The target is small ribosomal subunit protein uS9.

Target sequence: MPNRLIQTVGRRKEAIVRVRLVPGTGKFTLNGKTLEEYFPNKVHQQLIKEPLVTVERTEMFDVIATLVGGGISGQAGALRLGIARALIVFEIDDRPALKKAGFLTRDPRAKERKKYGLKKARKAPQYSKR

Starting minibinder sequence: NKWIIRLAIDILRRPTKRSMEKLRRLKKENLRDYRKVYSIISAYYFGRISFREAIRKLRKLFA

Co-folded model of the target and the binder:
Amino acid sequence: MPNRLIQTVGRRKEAIVRVRLVPGTGKFTLNGKTLEEYFPNKVHQQLIKEPLVTVERTEMFDVIATLVGGGISGQAGALRLGIARALIVFEIDDRPALKKAGFLTRDPRAKERKKYGLKKARKAPQYSKR
Amino acid sequence: NKWIIRLAIDILRRPTKRSMEKLRRLKKENLRDYRKVYSIISAYYFGRISFREAIRKLRKLFA
């Protein structure tokens, strides 16, 4: 049976976003609004599109989401996570690129942690390798 | 329009860059048919209808 359900949830802080991908032309419907209506800030718009750009699927899907809770910045992050997870449901082979780019964590500090150099092996107590 | 039915079935099974390019072309060339096809595809992916129901609707509209 074909996999018809491309639906995931992204969470960040108090924000909860349910994401569906439908084959389409790259349109966004966020709580019934367009991407530009819901997120007027272009920085948020780019952040939200990053997973689709990374795996080169920006024109394959329309994104339909319901967003509740948190602030606008938290919702943008939760939406990005939800989209990244939905892309993996569609194509598991996209996971390595999405993980490497940092789109699969709820913790925005994934970008900051890469800057601090503790990104590979995790430090356990003071003796462990990373 | 059997090619429209075949395109829709391909997308119901698994969209590809090629099949989605053809869908975009359909949108530009025949917005009315695009809307009918997209309505069925989206209903399937939202879980409102089964794969068999989607095929039945496509055949009714385009056979």
């Amino acid at each position: 049976m074909p996999n018809r359900l491309i639906q995931t949830v992204g969470r960040r802080k108090e924000a909860i976003v349910r994401v569906r991908l439908v084959p389409g032309t790259g349109k966004f419907t966020l709580n019934g609004k367009t991407l530009e209506e819901y997120f007027p800030n272009k920085v948020h718009q780019q952040l939200i599109k990053e997973p689709l750009v990374t795996v080169e699927r920006t024109e394959m899907f329309d994104v339909i989401a319901t967003l509740v809770g948190g602030g606008i910045s938290g919702q943008a992050g939760a939406l990005r996570l939800g989209i990244a997870r939905a892309l993996i449901v569609f194509e598991i082979d996209d996971r390595p690129a999405l993980k490497k780019a940092g789109f699969l964590t709820r913790d925005p500090r994934a970008k900051e942690r890469k800057k601090y150099g503790l990104k590979k092996a995790r430090k356990a107590p003071q003796y462990s390798k990373r | 329009n059997k090619w429209i039915i075949r395109l829709a079935i391909d997308i119901l099974r698994r969209p590809t860059k090629r099949s989605m390019e053809k869908l975009r072309r359909l949108k530009k060339e025949n917005l009315r048919d695009y809307r009918k096809v997209y309505s069925i595809i989206s209903a399937y992916y939202f879980g409102r209808i089964s794969f068999r129901e989607a095929i039945r609707k496509l055949r009714k509209l385009f056979a």

Every structure and every verdict on binding here comes from a prediction, not a measurement.

What happens when the starting binder takes Y34I, Y38N, G47D and F51I together? In its third helix, Tyr38 rests against target Val22 and Asp62 and hydrogen-bonds to the latter, while Tyr34 grazes target Thr25. The binder's loop residue Gly47 brushes target Arg4, and its Phe51, in helix 4, has no consistent partner.

Result: The variant is far less likely to bind, by the model, and has no reliable placement on the target. Losing the Tyr38 contacts is a plausible cause, though the four mutations cannot be separated. The starting design remains the current lead.

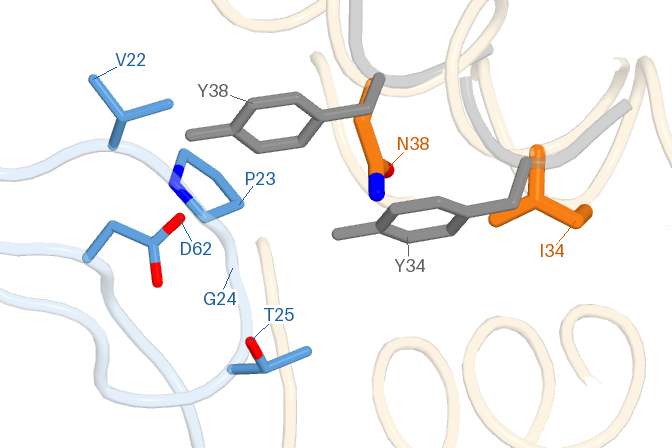
Y38N and Y34I are overlaid on the earlier pose near target Val22, Thr25 and Asp62, with old side chains gray, new ones orange and target residues blue. Only one of the repeated predictions is pictured each time, with dashes for its possible hydrogen bonds; the text goes by what most predictions agree on, which may be fewer bonds.

How does the binder fare with M20F, K27R, F46R and L61S? In helix 2, Met20 lies against target Pro23, Gly24 and Met60, and Lys27 sits near the target's own, like-charged Lys27. Binder Phe46, in helix 3, covers target Arg20, Val22 and Ile64, while binder Leu61, in helix 4, makes no lasting contact.

Result: The modelled interface deteriorates sharply, leaving no dependable pose. Among several possible causes, an arginine at position 46 would replace nonpolar packing with a positive charge beside target Arg20.

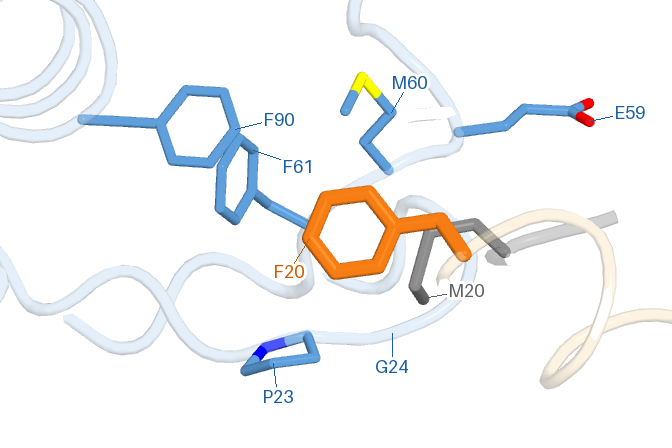
M20F is shown with target Pro23, Gly24 and Met60.

What about R14N with M20Y? Binder Arg14, in the loop after helix 1, leans on target Phe90, hydrogen-bonds to its backbone and forms a salt bridge with target Glu91. Binder Met20 touches target Pro23, Gly24 and Met60.

Result: The pair is computed to be strongly unfavorable, and the binder's position becomes uncertain. Asparagine lacks the reach and charge of arginine, and tyrosine may be too bulky at position 20. Either could be responsible.

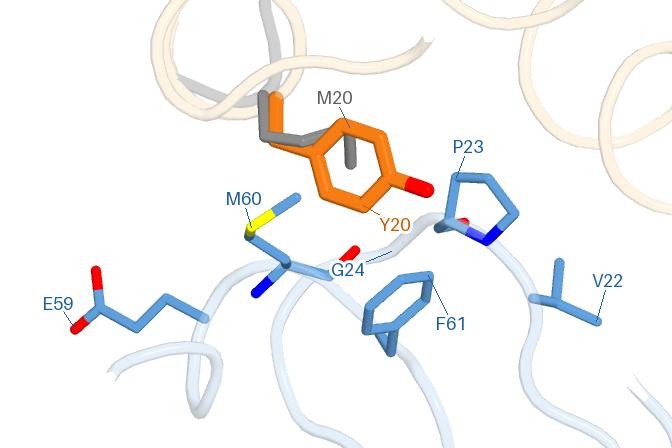
M20Y is overlaid on the earlier pose beside target Pro23, Gly24 and Met60.

What does M20F do alone, replacing the methionine that meets target Pro23, Gly24 and Met60?

Result: By the model, binding becomes much less likely, with no convincing arrangement of the two chains. This mutation is enough to do the damage, perhaps because a rigid ring cannot fit where flexible methionine does.

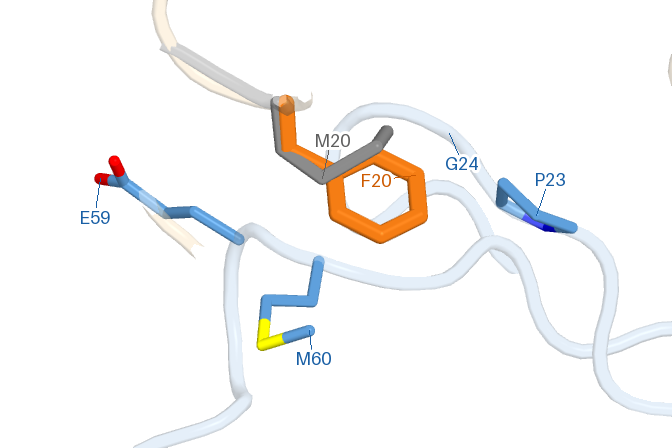
M20F appears on the earlier pose with target Pro23, Gly24, Glu59 and Met60.

How do L12Q, R13S, Y38F and Y45W act together? Binder Leu12 and Arg13, in helix 1, have no regular target partners. In helix 3, Tyr38 contacts target Val22 and Asp62, and Tyr45 lies against target Arg4 and Pro23.

Result: The modelled interface deteriorates badly, and no new contacts can be trusted. Phenylalanine at position 38 lacks the hydroxyl that can hydrogen-bond to target Asp62, which may matter, but no single mutation can be judged from this group.

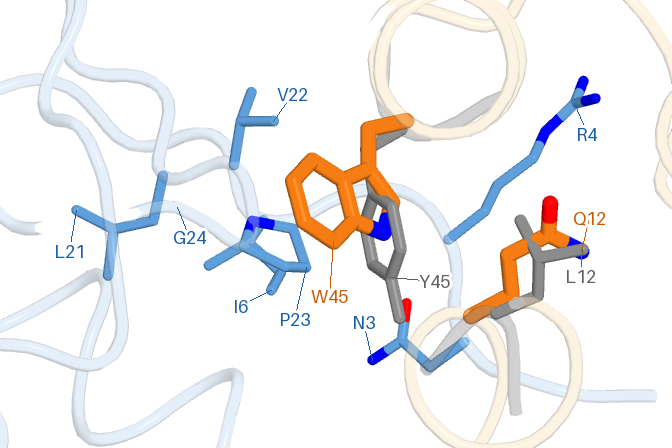
Y45W and L12Q are placed on the earlier pose, with target Arg4, Ile6 and Pro23 drawn.

What follows from R24Y and Y45D? Binder Arg24, in helix 2, touches target Thr25 and holds target Glu59 through packing, a salt bridge and a backbone hydrogen bond. Binder Tyr45 meets target Arg4 and Pro23.

Result: This variant is computed to be highly unfavorable and finds no settled pose. It removes the charge that pairs with target Glu59 and puts a carboxylate near nonpolar target Pro23, both plausible costs.

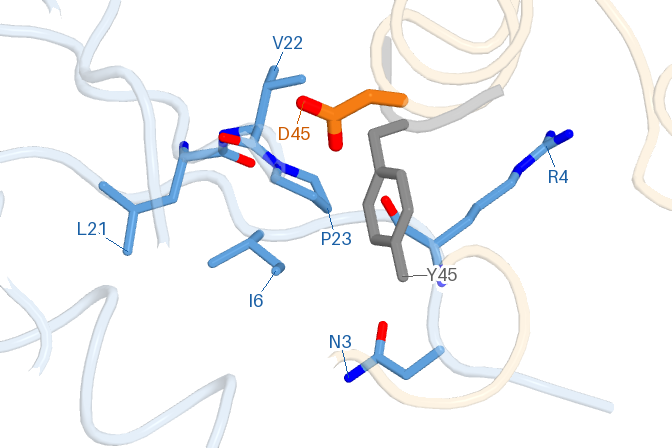
Y45D is overlaid on the earlier pose near target Arg4, Ile6 and Pro23.

What is the effect of P15W, T16N, K27S and Y45I? In the binder's first loop, Pro15 nestles against target Pro23, Phe61 and Phe90, and Thr16 skims target Met60. Binder Lys27 is near target Lys27, and binder Tyr45 contacts target Arg4 and Pro23.

Result: The model makes this variant far less likely to bind and cannot place it reliably. Tryptophan may overfill the space that suits compact proline, although the other mutations could contribute.

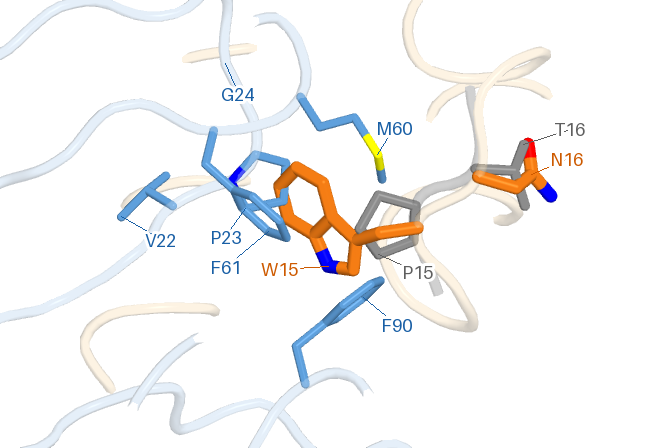
P15W and T16N appear on the earlier pose with target Pro23, Met60, Phe61 and Phe90.

How does the binder respond to T16L alone, at the loop threonine that just reaches target Met60?

Result: The mutation is computed to be very unfavorable, with no trustworthy pose. So faint a contact does not explain the loss. Threonine often caps the start of a helix, so Thr16 may help shape the entry to binder helix 2.

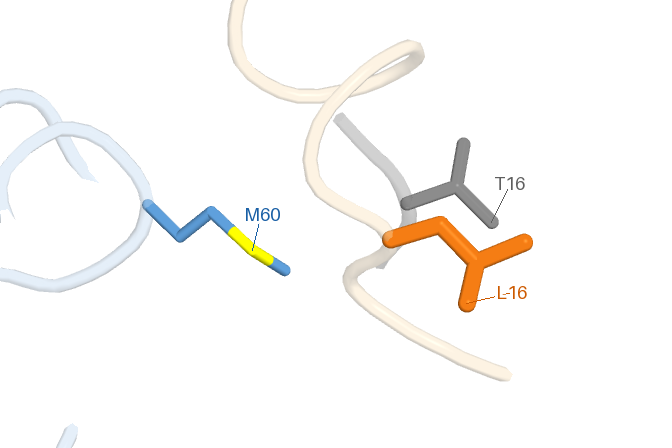
T16L is overlaid on the earlier pose beside target Met60.

What does R13L do in helix 1, where binder Arg13 has no persistent contact with the target?

Result: The modelled interface is essentially unchanged. Leucine finds no steady partner either, suggesting that this side chain contributes little to recognition. The mutation is not kept, and the starting design is still the current lead.

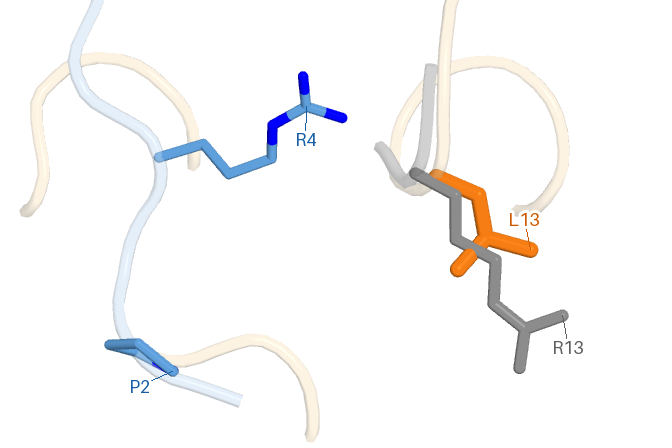
R13L is shown with target Pro2 and Arg4.

What happens with D10E and M20V? Binder Asp10, in helix 1, makes no consistent contact, while binder Met20 spans target Pro23, Gly24 and Met60.

Result: The variant is far more likely to bind, by the model, and becomes the current lead. Binder Glu10 still has no steady partner, and Val20 touches only target Met60. Binder Arg24 also stops packing against target Glu59, so added contacts do not explain the gain. A compact side chain at position 20 may let the helix seat more comfortably, consistent with the poor showing of aromatic rings there, but D10E may share the credit.

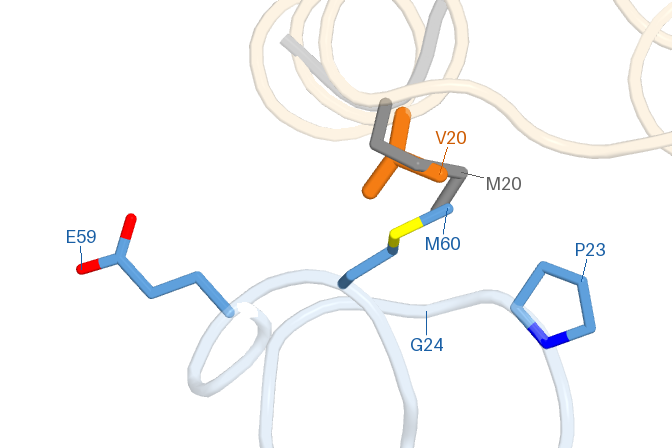
M20V is shown with target Pro23, Gly24, Glu59 and Met60.

How does this new lead take I11Y? Binder Ile11, in helix 1, rests on target Pro23.

Result: The modelled interface deteriorates severely, and the pose is no longer well defined. Isoleucine offers a compact nonpolar surface to the proline ring, and there is probably too little room for a longer, hydroxyl-tipped aromatic.

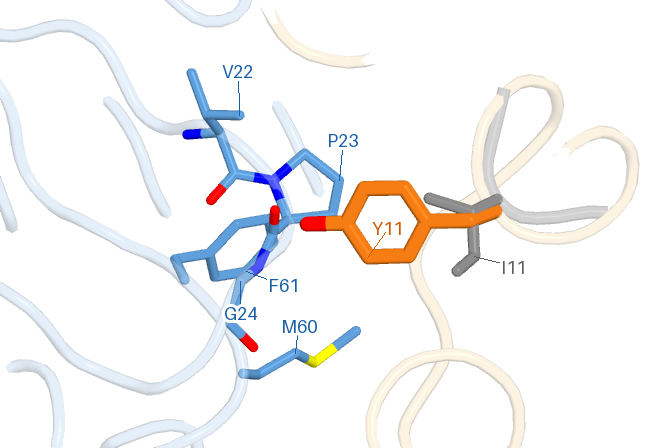
I11Y is placed on the earlier pose near target Val22, Pro23 and Gly24.

What comes of R35S, Y45W, F46L and G47I? In helix 3 of the current lead, Arg35 has no regular partner, Tyr45 now meets target Ile6 and Pro23, and Phe46 covers target Arg20, Val22 and Ile64. In the following loop, binder Gly47 grazes target Asn3 and Leu5.

Result: The set is computed to be favorable, and all four mutations enter the current lead. Binder Trp45 reaches target Ile6, Val22, Pro23 and Phe90. Binder Leu46 keeps target Arg20 and Val22, Ile47 settles against target Arg4 and Leu5, and Ser35 stays out of the interface. Elsewhere, binder Arg24 regains its packing with target Glu59, and binder Ser42 meets target Val22. Broader nonpolar contact probably helps, though no mutation is isolated. Evidently Y45W can be accommodated, despite its earlier appearance in an unfavorable group.

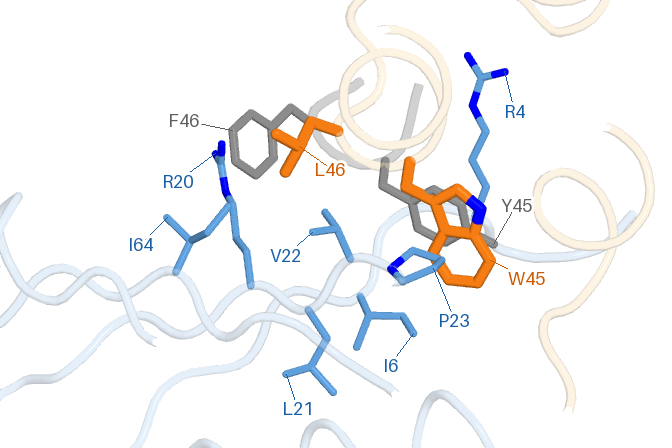
Y45W and F46L are shown with target Ile6, Arg20, Val22, Pro23 and Ile64.

What does S42N do in helix 3, where binder Ser42 sits against target Val22?

Result: Binding is much less likely, by the model. Binder Asn42 only brushes target Val22 and Ile64, and binder Tyr38 loses its contact with that valine. The larger polar amide seems to keep the helix from lying close to this nonpolar surface, so serine stays.

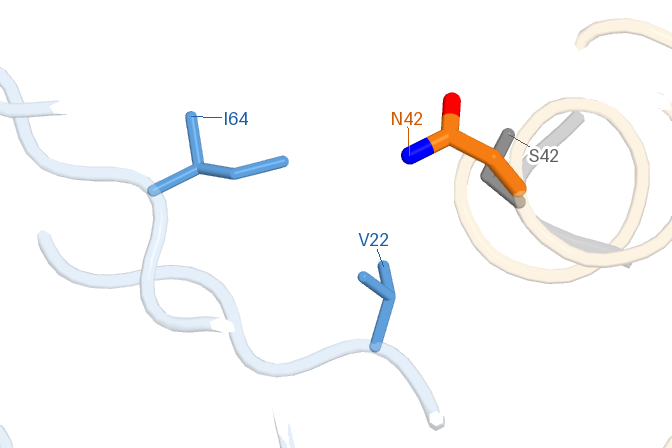
S42N is shown beside target Val22 and Ile64.

How does L23Y fare? Binder Leu23, in helix 2, lies over target Gly24.

Result: The modelled interface improves, and this variant becomes the current lead. Binder Tyr23 keeps the contact with target Gly24, while binder Trp45 additionally reaches target Phe61. Glycine leaves its backbone accessible, so a flat ring may cover it well, and a small shift in seating could account for the extra tryptophan contact.

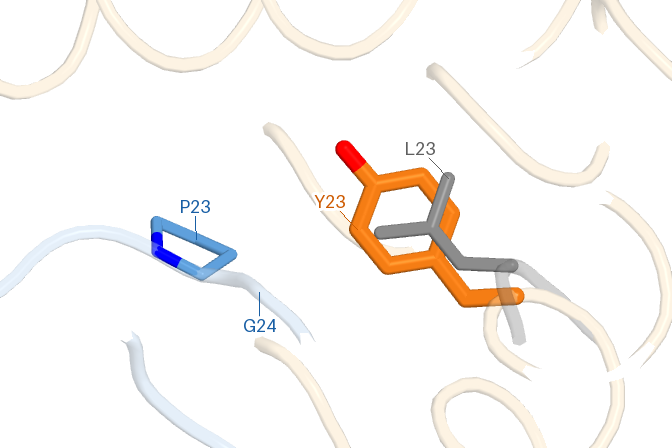
L23Y is shown with target Pro23 and Gly24.

What is the effect of P15M? In the current lead, this loop proline touches target Met60, Phe61 and Phe90.

Result: The mutation is computed to be strongly unfavorable, leaving no reliable placement. Methionine is also nonpolar, so proline's compact shape or its restraint on the backbone probably matters. The earlier variant containing P15W fits that reading.

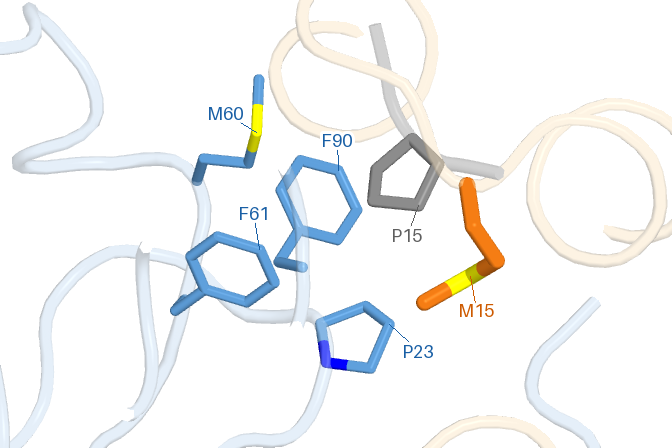
P15M appears on the earlier pose with target Pro23, Met60, Phe61 and Phe90.

What happens when helix 3 takes Y44S and W45I? Binder Tyr44 lightly brushes target Met1 and Pro2, and binder Trp45 contacts target Ile6, Val22, Pro23, Phe61 and Phe90.

Result: The modelled interface deteriorates greatly, and no clear pose remains. Isoleucine probably cannot cover the surface that tryptophan spans. Every variant lacking an aromatic residue at position 45 fares poorly, although each also carries other mutations.

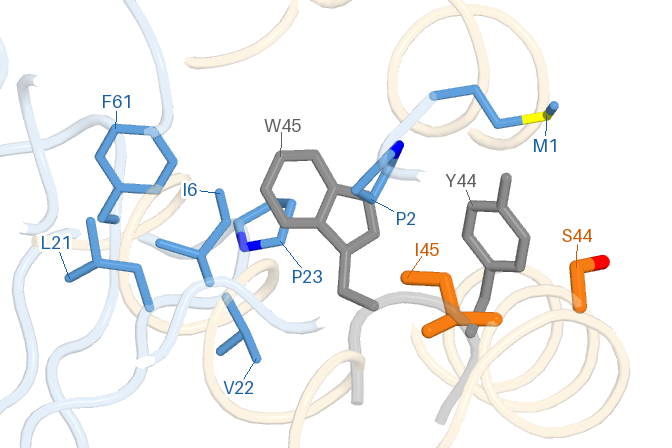
W45I and Y44S are overlaid on the earlier pose near target Met1, Pro2, Ile6, Pro23 and Phe61.

How do R14L, R24K, Y38W and L46W combine? The binder's loop residue Arg14 engages target Phe90 and Glu91, and its Arg24, in helix 2, engages target Thr25 and Glu59. In helix 3, Tyr38 meets target Val22 and Asp62, and Leu46 meets target Arg20 and Val22.

Result: By the model, the variant is far less likely to bind, and its position is unresolved. Leucine cannot form the salt bridge to target Glu91, and the tryptophans may crowd target Val22, but the blame cannot be divided. None of these mutations is kept.

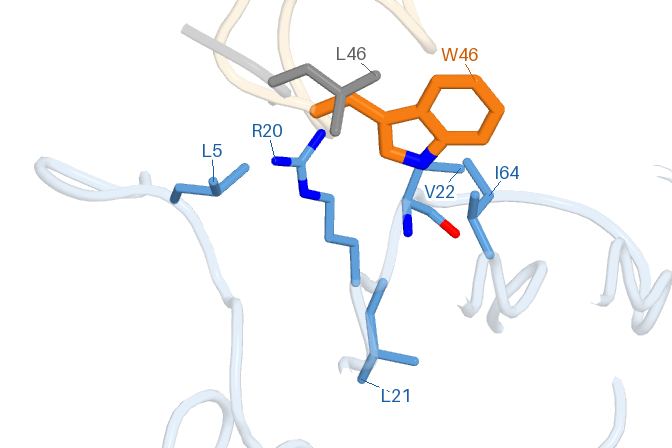
L46W is placed on the earlier pose with target Leu5, Arg20, Val22 and Ile64.

The best design overall carries D10E, M20V, L23Y, R35S, Y45W, F46L and G47I. Its interface is predicted with confidence, and by the model it is far more likely to bind than the starting design.

Final sequence: NKWIIRLAIEILRRPTKRSVEKYRRLKKENLRDYSKVYSIISAYWLIRISFREAIRKLRKLFA

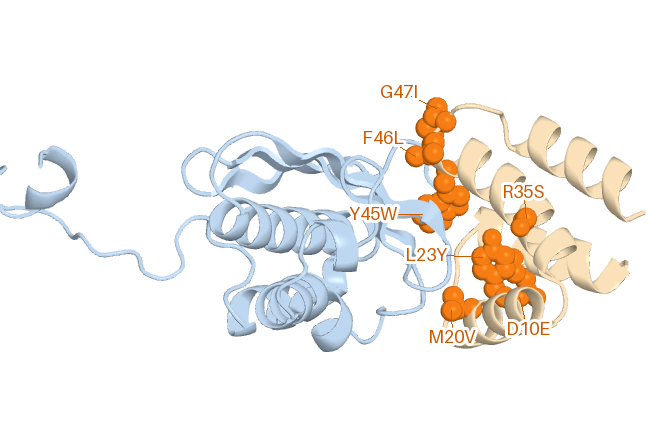
The whole final complex is shown with the target pale blue, the binder pale orange and the side chains that differ from the start as orange spheres.

The predictions favor a binder that fits closely around target Val22, Pro23 and Gly24 and the neighboring nonpolar surface of Ile6, Met60, Phe61 and Phe90. On the binder, that means a broad aromatic at position 45, tryptophan in the best design, and tyrosine at 23, alongside compact residues: isoleucine at 11, proline at 15 and serine at 42. Valine at 20, leucine at 46 and isoleucine at 47 also appear to suit this surface, though, like Trp45, they are supported only as parts of groups.

Around that center, the favored designs keep their polar partners: binder Arg14 with target Glu91 and the Phe90 backbone, binder Arg24 with target Glu59, and binder Tyr38 with target Asp62. These three are replaced only in combination with other mutations, so their individual worth is inferred. The salt bridge from binder Lys17 to target Glu56 persists but is untested.

The predictions most directly disfavor tyrosine at binder position 11, methionine at 15, leucine in place of Thr16, phenylalanine at 20 and asparagine at 42. More tentatively, they argue against removing the ring at 45 or the polar contacts around it. Extra bulk is favored only where the target appears to have room for it.